# A nanobody against biotin carboxyl carrier protein

The surface this nanobody covers combines a proline-rich loop, edged with acidic side chains, and a neighboring stretch of strand and turn that presents a phenylalanine, a lysine and a glutamate. It belongs to the biotin carboxyl carrier protein of acetyl-CoA carboxylase from an Armatimonadota bacterium. All structures and binding outcomes described here are computed predictions, not measurements.

Target sequence: MSDTKKQIERLVRLLDEHGLTGLRVRDGDRIIEVRRDLAQAGAPAVGQSPAAESEPDGVPVPSPMVGVFYRQPSPDEPHYVEVGDRIERGQVIGLIEAMKVFNEVESPVAGIVTAVLAESGALVQEGDPIMLVRTTG

Starting nanobody (VHH): EVQLQESGGGLVQAGGSLRLSCAASGRTKGILIMGWFRQAPGKEREFVAEIRLFTGDTYYADSVKGRFTISRDNAKNTVYLQMNSLKPEDTAVYYCAAFSAPSNRYAYWGQGTQVTVSS

Here is the predicted structure of the unmutated complex.
């Protein structure tokens, strides 16, 4: 229950951050969809403004192409990276598959992974943020 | 390396059913797609079916669509081919194959299992 509420709050932050009107994400065998409705009561609550301290920090790592993203090289292998990992520029962080052509995705930056925004099996578009990395300057 | 072992082939009457199994062992790193191919005597090897191991999405050759079903059990590193409504033209050696993401091709092959459909 409380985890779902936190997930919804996270999705609302992403909507505001990217100027989107809606997000649909898969959570296991269910789909969570969050939409911005112009007909919402119209009364802004104190919490409707996104709180900067609640946003994950970091530089987005964009998908270099459209395709299906994979966090790991096969279902029985560990993920390339996890939240909290230190990564280097050029480090493989995932795969993107288009029409059975698999391409390694390399991080364009070094730093600490602060969020992973795309799940294995998810369709991503060119430019979609795959993860966030706090750079170590 | 990945090693693939087929089983379940045999002789069956037309209209019958068989279930093939393919057990994968060894290094499975980079294996995200597995499939079945077949080769009849004097013919080129042809695609039958494939499955994406993460999503379960499947794809079939037109000649078997609606009659064959590919499935997987990731816990056992095994894929299956359920073959129903078999026809004499399905007679072939059936090969299990694994698609290697690093090489972008079906790089690993089993030795094959014979399926013979009699009229």
């Amino acid at each position: 229950m409380s985890d779902t509420k936190k997930q919804i709050e996270r999705l609302v932050r992403l909507l505001d951050e990217h100027g989107l009107t809606g997000l649909r994400v898969r959570d296991g065998d269910r789909i969570i969809e969050v939409r911005r409705d112009l007909a919402q009561a119209g009364a802004p609550a104190v919490g409707q403004s996104p709180a900067a301290e609640s946003e994950p920090d970091g530089v987005p790592v964009p998908s270099p192409m459209v395709g299906v993203f994979y966090r790991q090289p096969s279902p029985d292998e560990p993920h390339y990276v996890e939240v909290g990992d230190r990564i280097e520029r050029g480090q493989v962080i995932g795969l993107i598959e288009a029409m059975k052509v698999f391409n390694e995705v390399e991080s364009p930056v070094a730093g600490i992974v602060t969020a992973v925004l795309a799940e294995s099996g998810a369709l991503v578009q060119e430019g979609d943020p795959i993860m966030l990395v706090r750079t170590t300057g | 390396e990945v090693q693939l072992q087929e089983s379940g082939g045999g002789l069956v009457q037309a209209g019958g059913s068989l279930r093939l199994s393919c057990a994968a062992s060894g290094r499975t790193k980079g294996i995200l797609i597995m499939g079945w191919f077949r080769q009849a005597p004097g013919k080129e090897r042809e695609f039958v079916a494939e499955i994406r191991l993460f999503t379960g999405d499947t794809y079939y050759a037109d000649s078997v669509k609606g009659r064959f079903t590919i499935s997987r059990d990731n816990a056992k590193n095994t894929v299956y081919l359920q073959m129903n409504s078999l026809k004499p033209e399905d007679t072939a050696v059936y090969y299990c194959a694994a698609f290697s993401a690093p090489s972008n091709r079906y790089a690993y092959w089993g030795q094959g299992t014979q399926v013979t459909v009699s009229s």

Residues are numbered sequentially along each chain, without an antibody numbering scheme. At the start, the binder's CDR1 and CDR2 loops meet the target from Tyr70 to Glu77, while CDR3 lies against target Lys100, Val101 and Phe102. Binder Glu50 and Arg52 form salt bridges with target Lys100 and Glu97, respectively.

Each variant carries one edit to the binder and is compared with the reference, the best design up to that point.

## K29Y

Replacing Lys29 in CDR1 with tyrosine is strongly favored by the calculation. The lysine packs against target Pro73 and Glu77, and the tyrosine keeps the same partners. The gain therefore probably lies in the quality of the packing, since a flat aromatic ring offers proline a broader, more rigid surface than a flexible chain does. This variant becomes the reference.

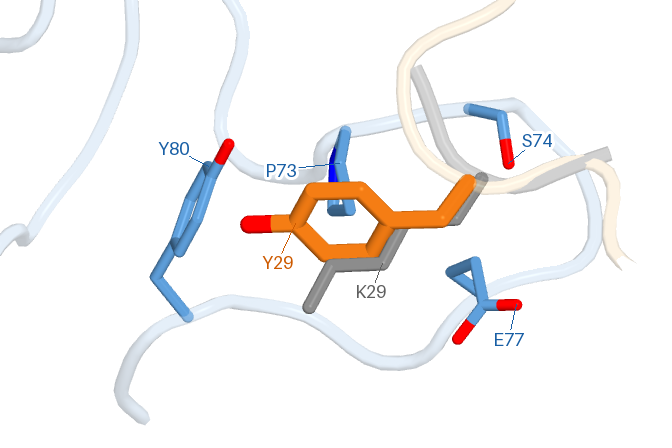
K29Y beside target Pro73, Ser74, Glu77 and Tyr80, with the old side chain in gray, the new one in orange and target residues in blue. The close-ups each come from a single predicted structure, whose polar contacts are dashed; some don't hold up in repeat predictions, and the text doesn't count them.

## I31E

Glutamate in place of CDR1 Ile31 is strongly disfavored. The isoleucine only grazes target Pro73, Ser74 and Pro75, yet the variant yields no reliable model of the complex, so there are no new contacts to compare. One possibility is that the hydrophobic side chain supports the shape of CDR1 in a way a charged one cannot. Ile31 stays.

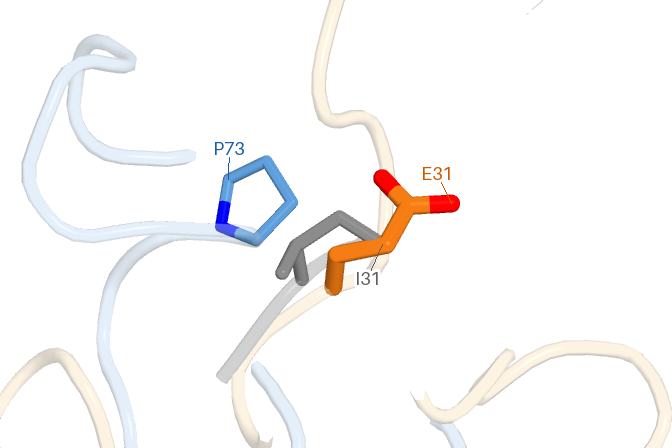
I31E, shown with target Pro73.

## F54I

The calculation favors isoleucine over Phe54 in CDR2 by a wide margin. The phenylalanine rests on target Tyr70, Gln72, Pro75 and Ser120. Isoleucine gives up Ser120, keeps the others and adds Ser74, while binder Thr55 comes to lie against target Tyr70. A compact, branched side chain may let CDR2 sit more snugly on this loop. The reference now carries K29Y+F54I.

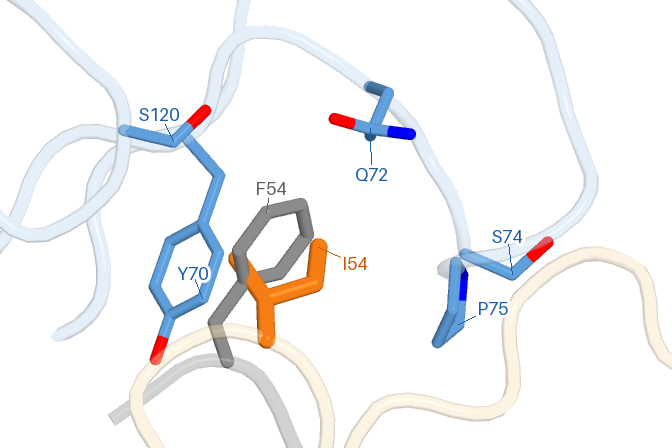
F54I among target Tyr70, Gln72, Ser74, Pro75 and Ser120.

## Y29D

Changing Tyr29 to aspartate is disfavored. The ring's packing on target Pro73 and Glu77 gives way to a carboxylate close to the like charge of Glu77. Repulsion and lost packing probably both contribute, though this edit cannot separate them. The reference keeps its tyrosine.

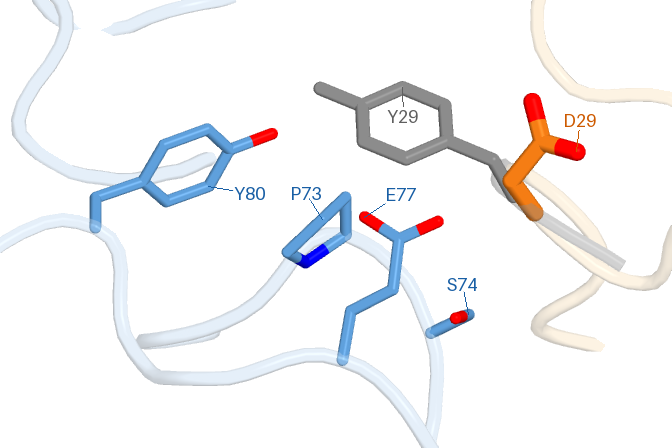
Y29D near target Pro73, Ser74, Glu77 and Tyr80.

## G30V

Valine at CDR1 position 30 is heavily disfavored by the calculation. In the reference, Gly30 makes a main-chain hydrogen bond to the backbone of target Pro73, whereas the valine variant cannot be placed on the target with confidence. Glycine allows close approach and unusual backbone angles, and a branched side chain could interfere with either. Gly30 is retained.

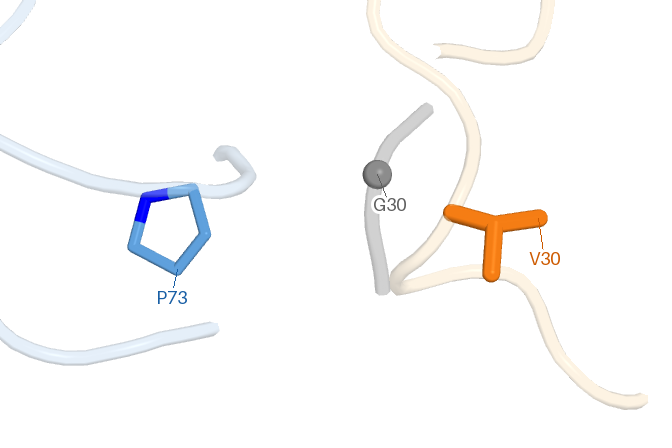
G30V next to target Pro73.

## L32M

Exchanging CDR1 Leu32 for methionine is favored. Leucine touches target Tyr70, Pro73, Ser74 and Phe102, and methionine keeps all but Pro73. Meanwhile, the backbone of binder Gly30 switches its hydrogen bond from target Pro73 to Ser74. The flexible, unbranched methionine may fit better between the target's aromatic rings and let CDR1 settle differently. The reference becomes K29Y+L32M+F54I.

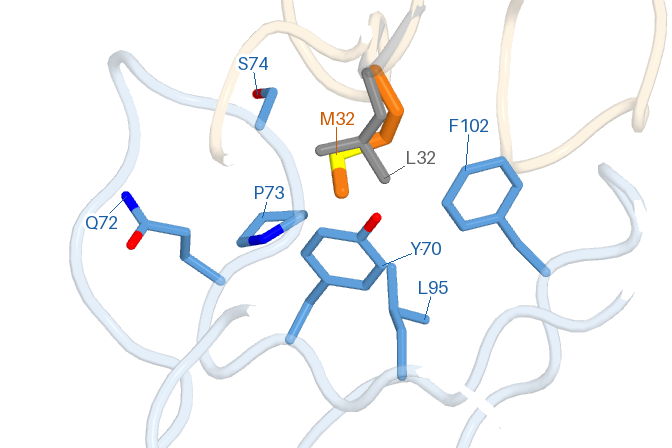
L32M with target Tyr70, Gln72, Pro73, Ser74, Leu95 and Phe102.

## L53F

The calculation disfavors phenylalanine in place of CDR2 Leu53. Both side chains lie on target Pro75, so the larger ring finds no new partner. Elsewhere, binder Thr28 loses its hydrogen bond to target Asp76, and the binder's framework residue Asn74 leaves Pro75. The extra bulk may nudge this edge of the interface apart, a reminder that an aromatic ring beside a proline is no automatic gain. Leu53 remains.

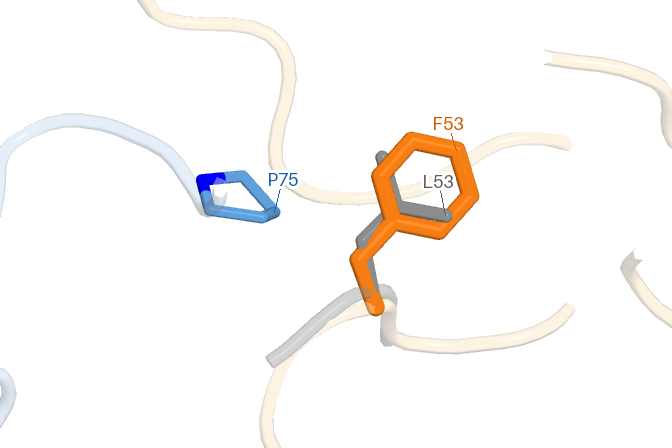
L53F against target Pro75.

## F99Y

Tyrosine in place of CDR3 Phe99 is neither favored nor disfavored. It preserves the packing on target Lys100 and Phe102 and adds a hydrogen bond to the backbone of Lys100. That bond may only repay the cost of taking the hydroxyl out of water. The reference keeps Phe99.

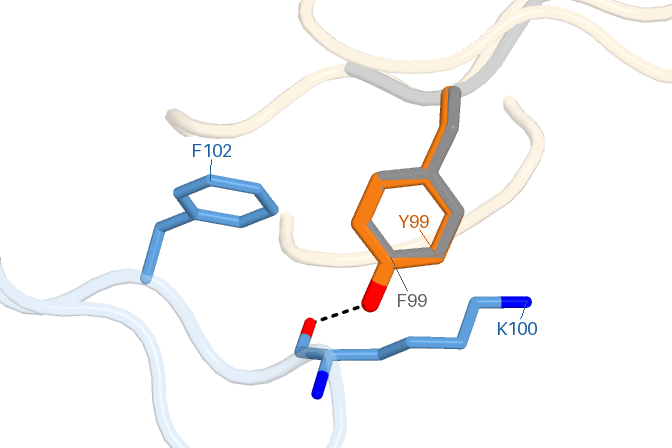
F99Y beside target Lys100 and Phe102.

## F99E

Glutamate at the same position is strongly disfavored. It still touches target Phe102, but it loses the ring's packing on Lys100 and forms no salt bridge in return. Binder Ile33 also leaves Lys100, binder Gly30 and Met32 lose target Ser74, and Met32 shifts toward target Pro73 and Leu95. Taken with the tyrosine result, this suggests that an aromatic ring here helps organize the surrounding interface. The edit is dropped.

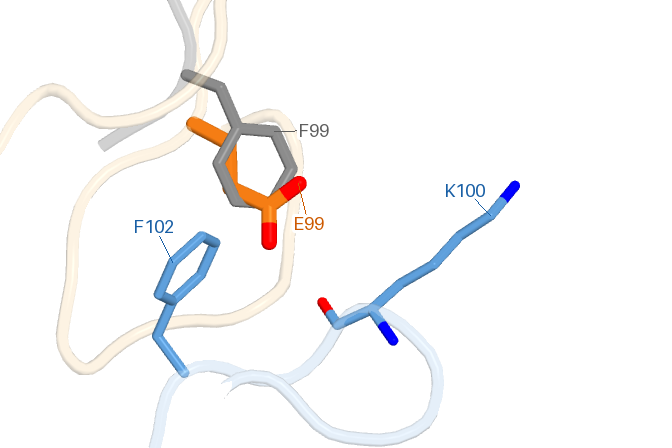
F99E, drawn with target Lys100 and Phe102.

## Y106V

Shortening CDR3 Tyr106 to valine is sharply disfavored by the calculation. The tyrosine merely brushes target Lys100, and valine has no consistent target contact, but the pose changes. Binder Pro102 now meets target Glu104, binder Ser103 hydrogen bonds to target Phe102 through their backbones, and binder Tyr29 reaches target Ser74. In exchange, binder Thr28, Met32 and Asn74 lose target Asp76, Ser74 and Pro75, respectively. Tyr106 may act mainly as a brace for CDR3, and it stays.

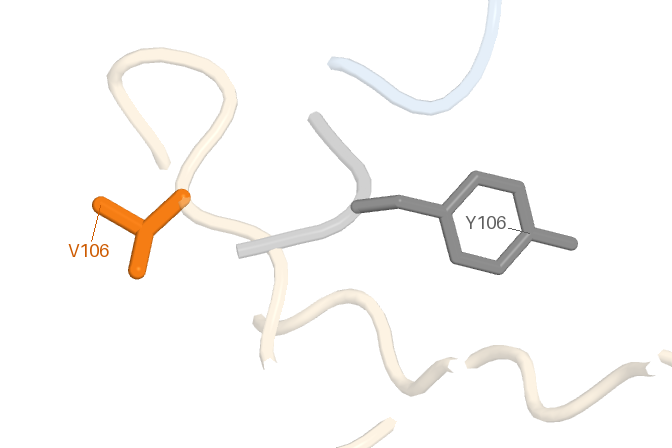
Y106V, with the old binder laid onto the new pose and no target residue close enough to be drawn.

## I54F

Returning position 54 to phenylalanine, now with Met32 present, is disfavored. The ring covers the same target Tyr70, Gln72, Ser74 and Pro75 as isoleucine and reaches Ser120 as well. Binder Thr28 gains a backbone hydrogen bond to target Ser74, while binder Asn74 loses target Pro75. Since both side chains touch Ser74 here, shape seems a better explanation of the preference than that contact. Ile54 is kept.

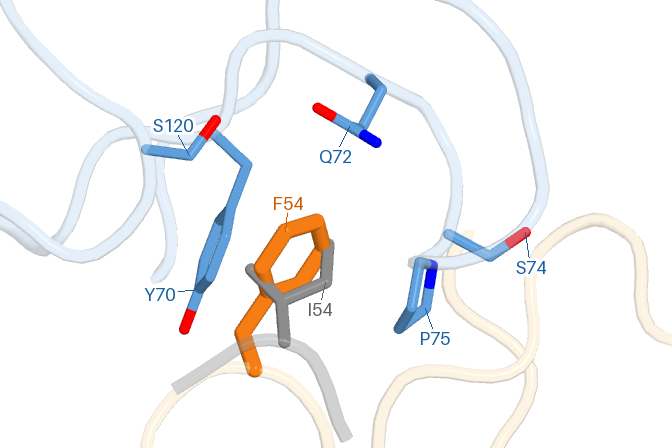
I54F amid target Tyr70, Gln72, Ser74, Pro75 and Ser120.

## A101V

Enlarging CDR3 Ala101 to valine is disfavored by the calculation. Alanine sits on target Phe102, and valine extends to target Leu95 too. However, binder Gly30 and Met32 both move from target Ser74 to Pro73, resembling the arrangement before L32M. The added bulk may crowd the methionine out of its preferred position. The reference retains Ala101.

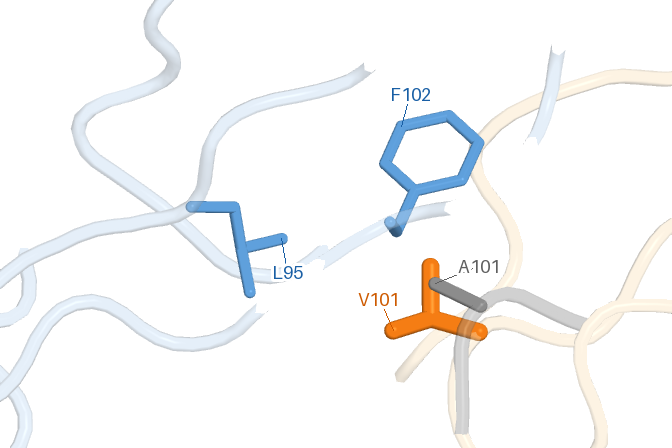
A101V near target Leu95 and Phe102.

## E50D

The calculation is indifferent to aspartate in place of CDR2 Glu50. The shorter side chain keeps the salt bridge to target Lys100 but no longer packs against it. Binder Tyr106 gains a hydrogen bond to that lysine, and binder Thr28 loses its bond to target Asp76. With the charge pair intact, the length of the acid appears to matter little. Glu50 stays in the reference.

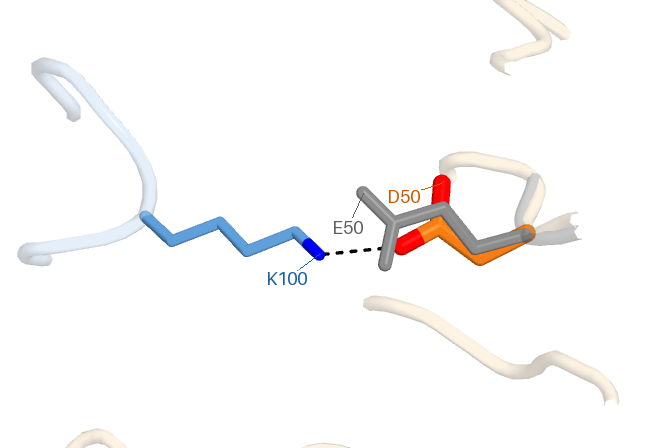
E50D facing target Lys100.

## T28W

Tryptophan at CDR1 position 28 is disfavored relative to threonine. Thr28 hydrogen bonds to target Asp76, whereas the indole makes only glancing contact with Ser74, and binder Asn74 slips off target Pro75. The lost hydrogen bond is unlikely to be the whole cause, since E50D loses it without penalty. A large ring with little to rest on may also disturb the neighboring packing. Thr28 is kept.

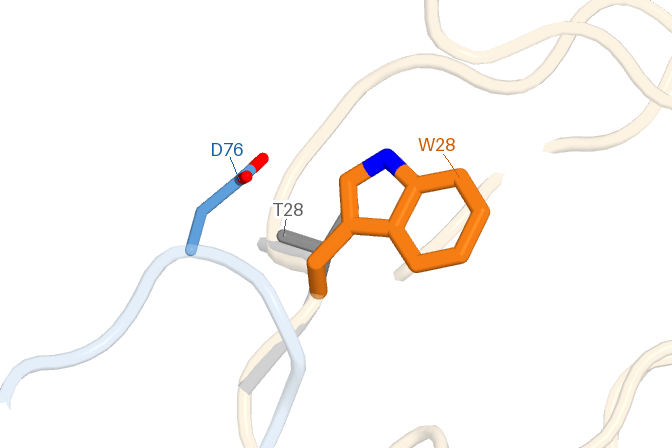
T28W, shown with target Asp76.

## I31S

Serine in place of Ile31 is strongly disfavored. The isoleucine's light contact with target Pro73, Ser74 and Pro75 dwindles to Ser74 alone. More tellingly, binder Tyr29 comes away from target Pro73 and Glu77, and binder Thr28 from Asp76, although binder Met32 picks up Pro73. Both a charged and a small neutral replacement fare badly, which suggests that the hydrophobic bulk of Ile31 holds CDR1 in shape. The reference is unchanged.

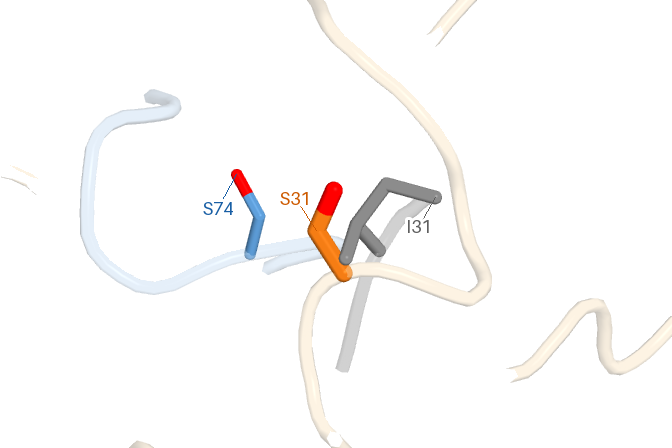
I31S beside target Ser74.

## I54R

The calculation strongly disfavors arginine at position 54. Isoleucine packs on target Tyr70, Gln72, Ser74 and Pro75, but with arginine no trustworthy pose emerges, so its contacts cannot be read. A long, charged side chain plausibly suits this uncharged patch poorly, despite the acidic residues farther along the target loop. Ile54 remains.

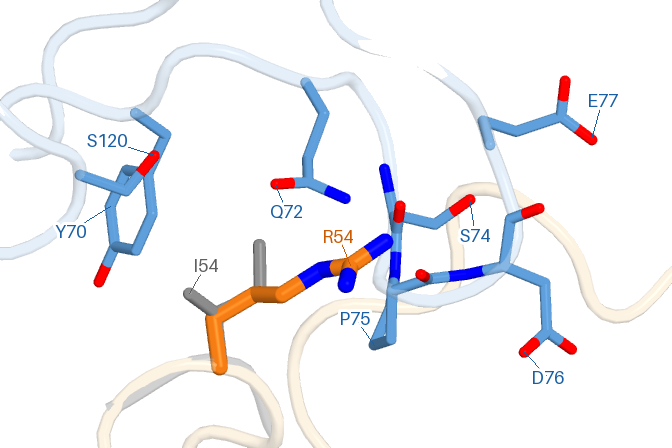
I54R laid onto the earlier design's pose, with target Tyr70, Gln72, Ser74, Pro75, Asp76, Glu77 and Ser120.

## R52F

Swapping CDR2 Arg52 for phenylalanine leaves the calculation with no clear preference. The salt bridge to target Glu97 is replaced by packing against Glu97 and Lys100, and binder Thr28 again loses its bond to target Asp76. The new packing may offset the lost charge pair, which could be worth little if exposed to water. Arg52 is retained.

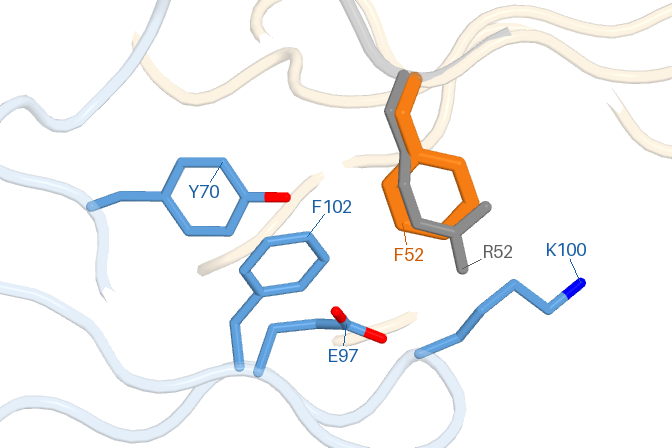
R52F with target Tyr70, Glu97, Lys100 and Phe102.

## The final design

The best design overall is K29Y+L32M+F54I. The calculation strongly favors it over the starting nanobody, and its interface is predicted with confidence.

Final sequence: EVQLQESGGGLVQAGGSLRLSCAASGRTYGIMIMGWFRQAPGKEREFVAEIRLITGDTYYADSVKGRFTISRDNAKNTVYLQMNSLKPEDTAVYYCAAFSAPSNRYAYWGQGTQVTVSS

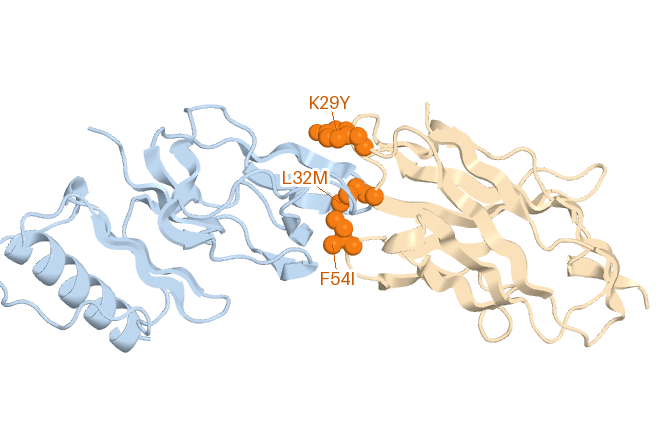
The whole final complex, with the target in pale blue, the binder in pale orange and the side chains that differ from the start as orange spheres.

## What this target wants from a binder

Along the target's loop from Tyr70 to Glu77, the predictions favor closely fitted, uncharged side chains. On the binder, these are tyrosine at 29 against target Pro73 and Glu77, leucine at 53 on Pro75, and isoleucine at 54 across Tyr70, Gln72, Ser74 and Pro75. Methionine at 32 links this loop to target Phe102, and glycine at 30 supplies a backbone hydrogen bond to Ser74.

Around target Lys100 and Phe102, they favor an aromatic ring at binder position 99 and a small alanine at 101. Either acid serves at 50, and phenylalanine does about as well as arginine at 52. Binder Ile33 and Asn104 also contact this region but are untested. Binder Ile31 and Tyr106 hardly touch the target, yet the predictions strongly favor keeping them, probably as loop supports.

The predictions argue against acids at binder positions 29, 31 and 99, arginine at 54, smaller side chains at 31 and 106, and added bulk at 28, 30, 53, 54 and 101. On this surface, predicted binding appears to depend more on fit and well-supported loops than on reaching additional target residues.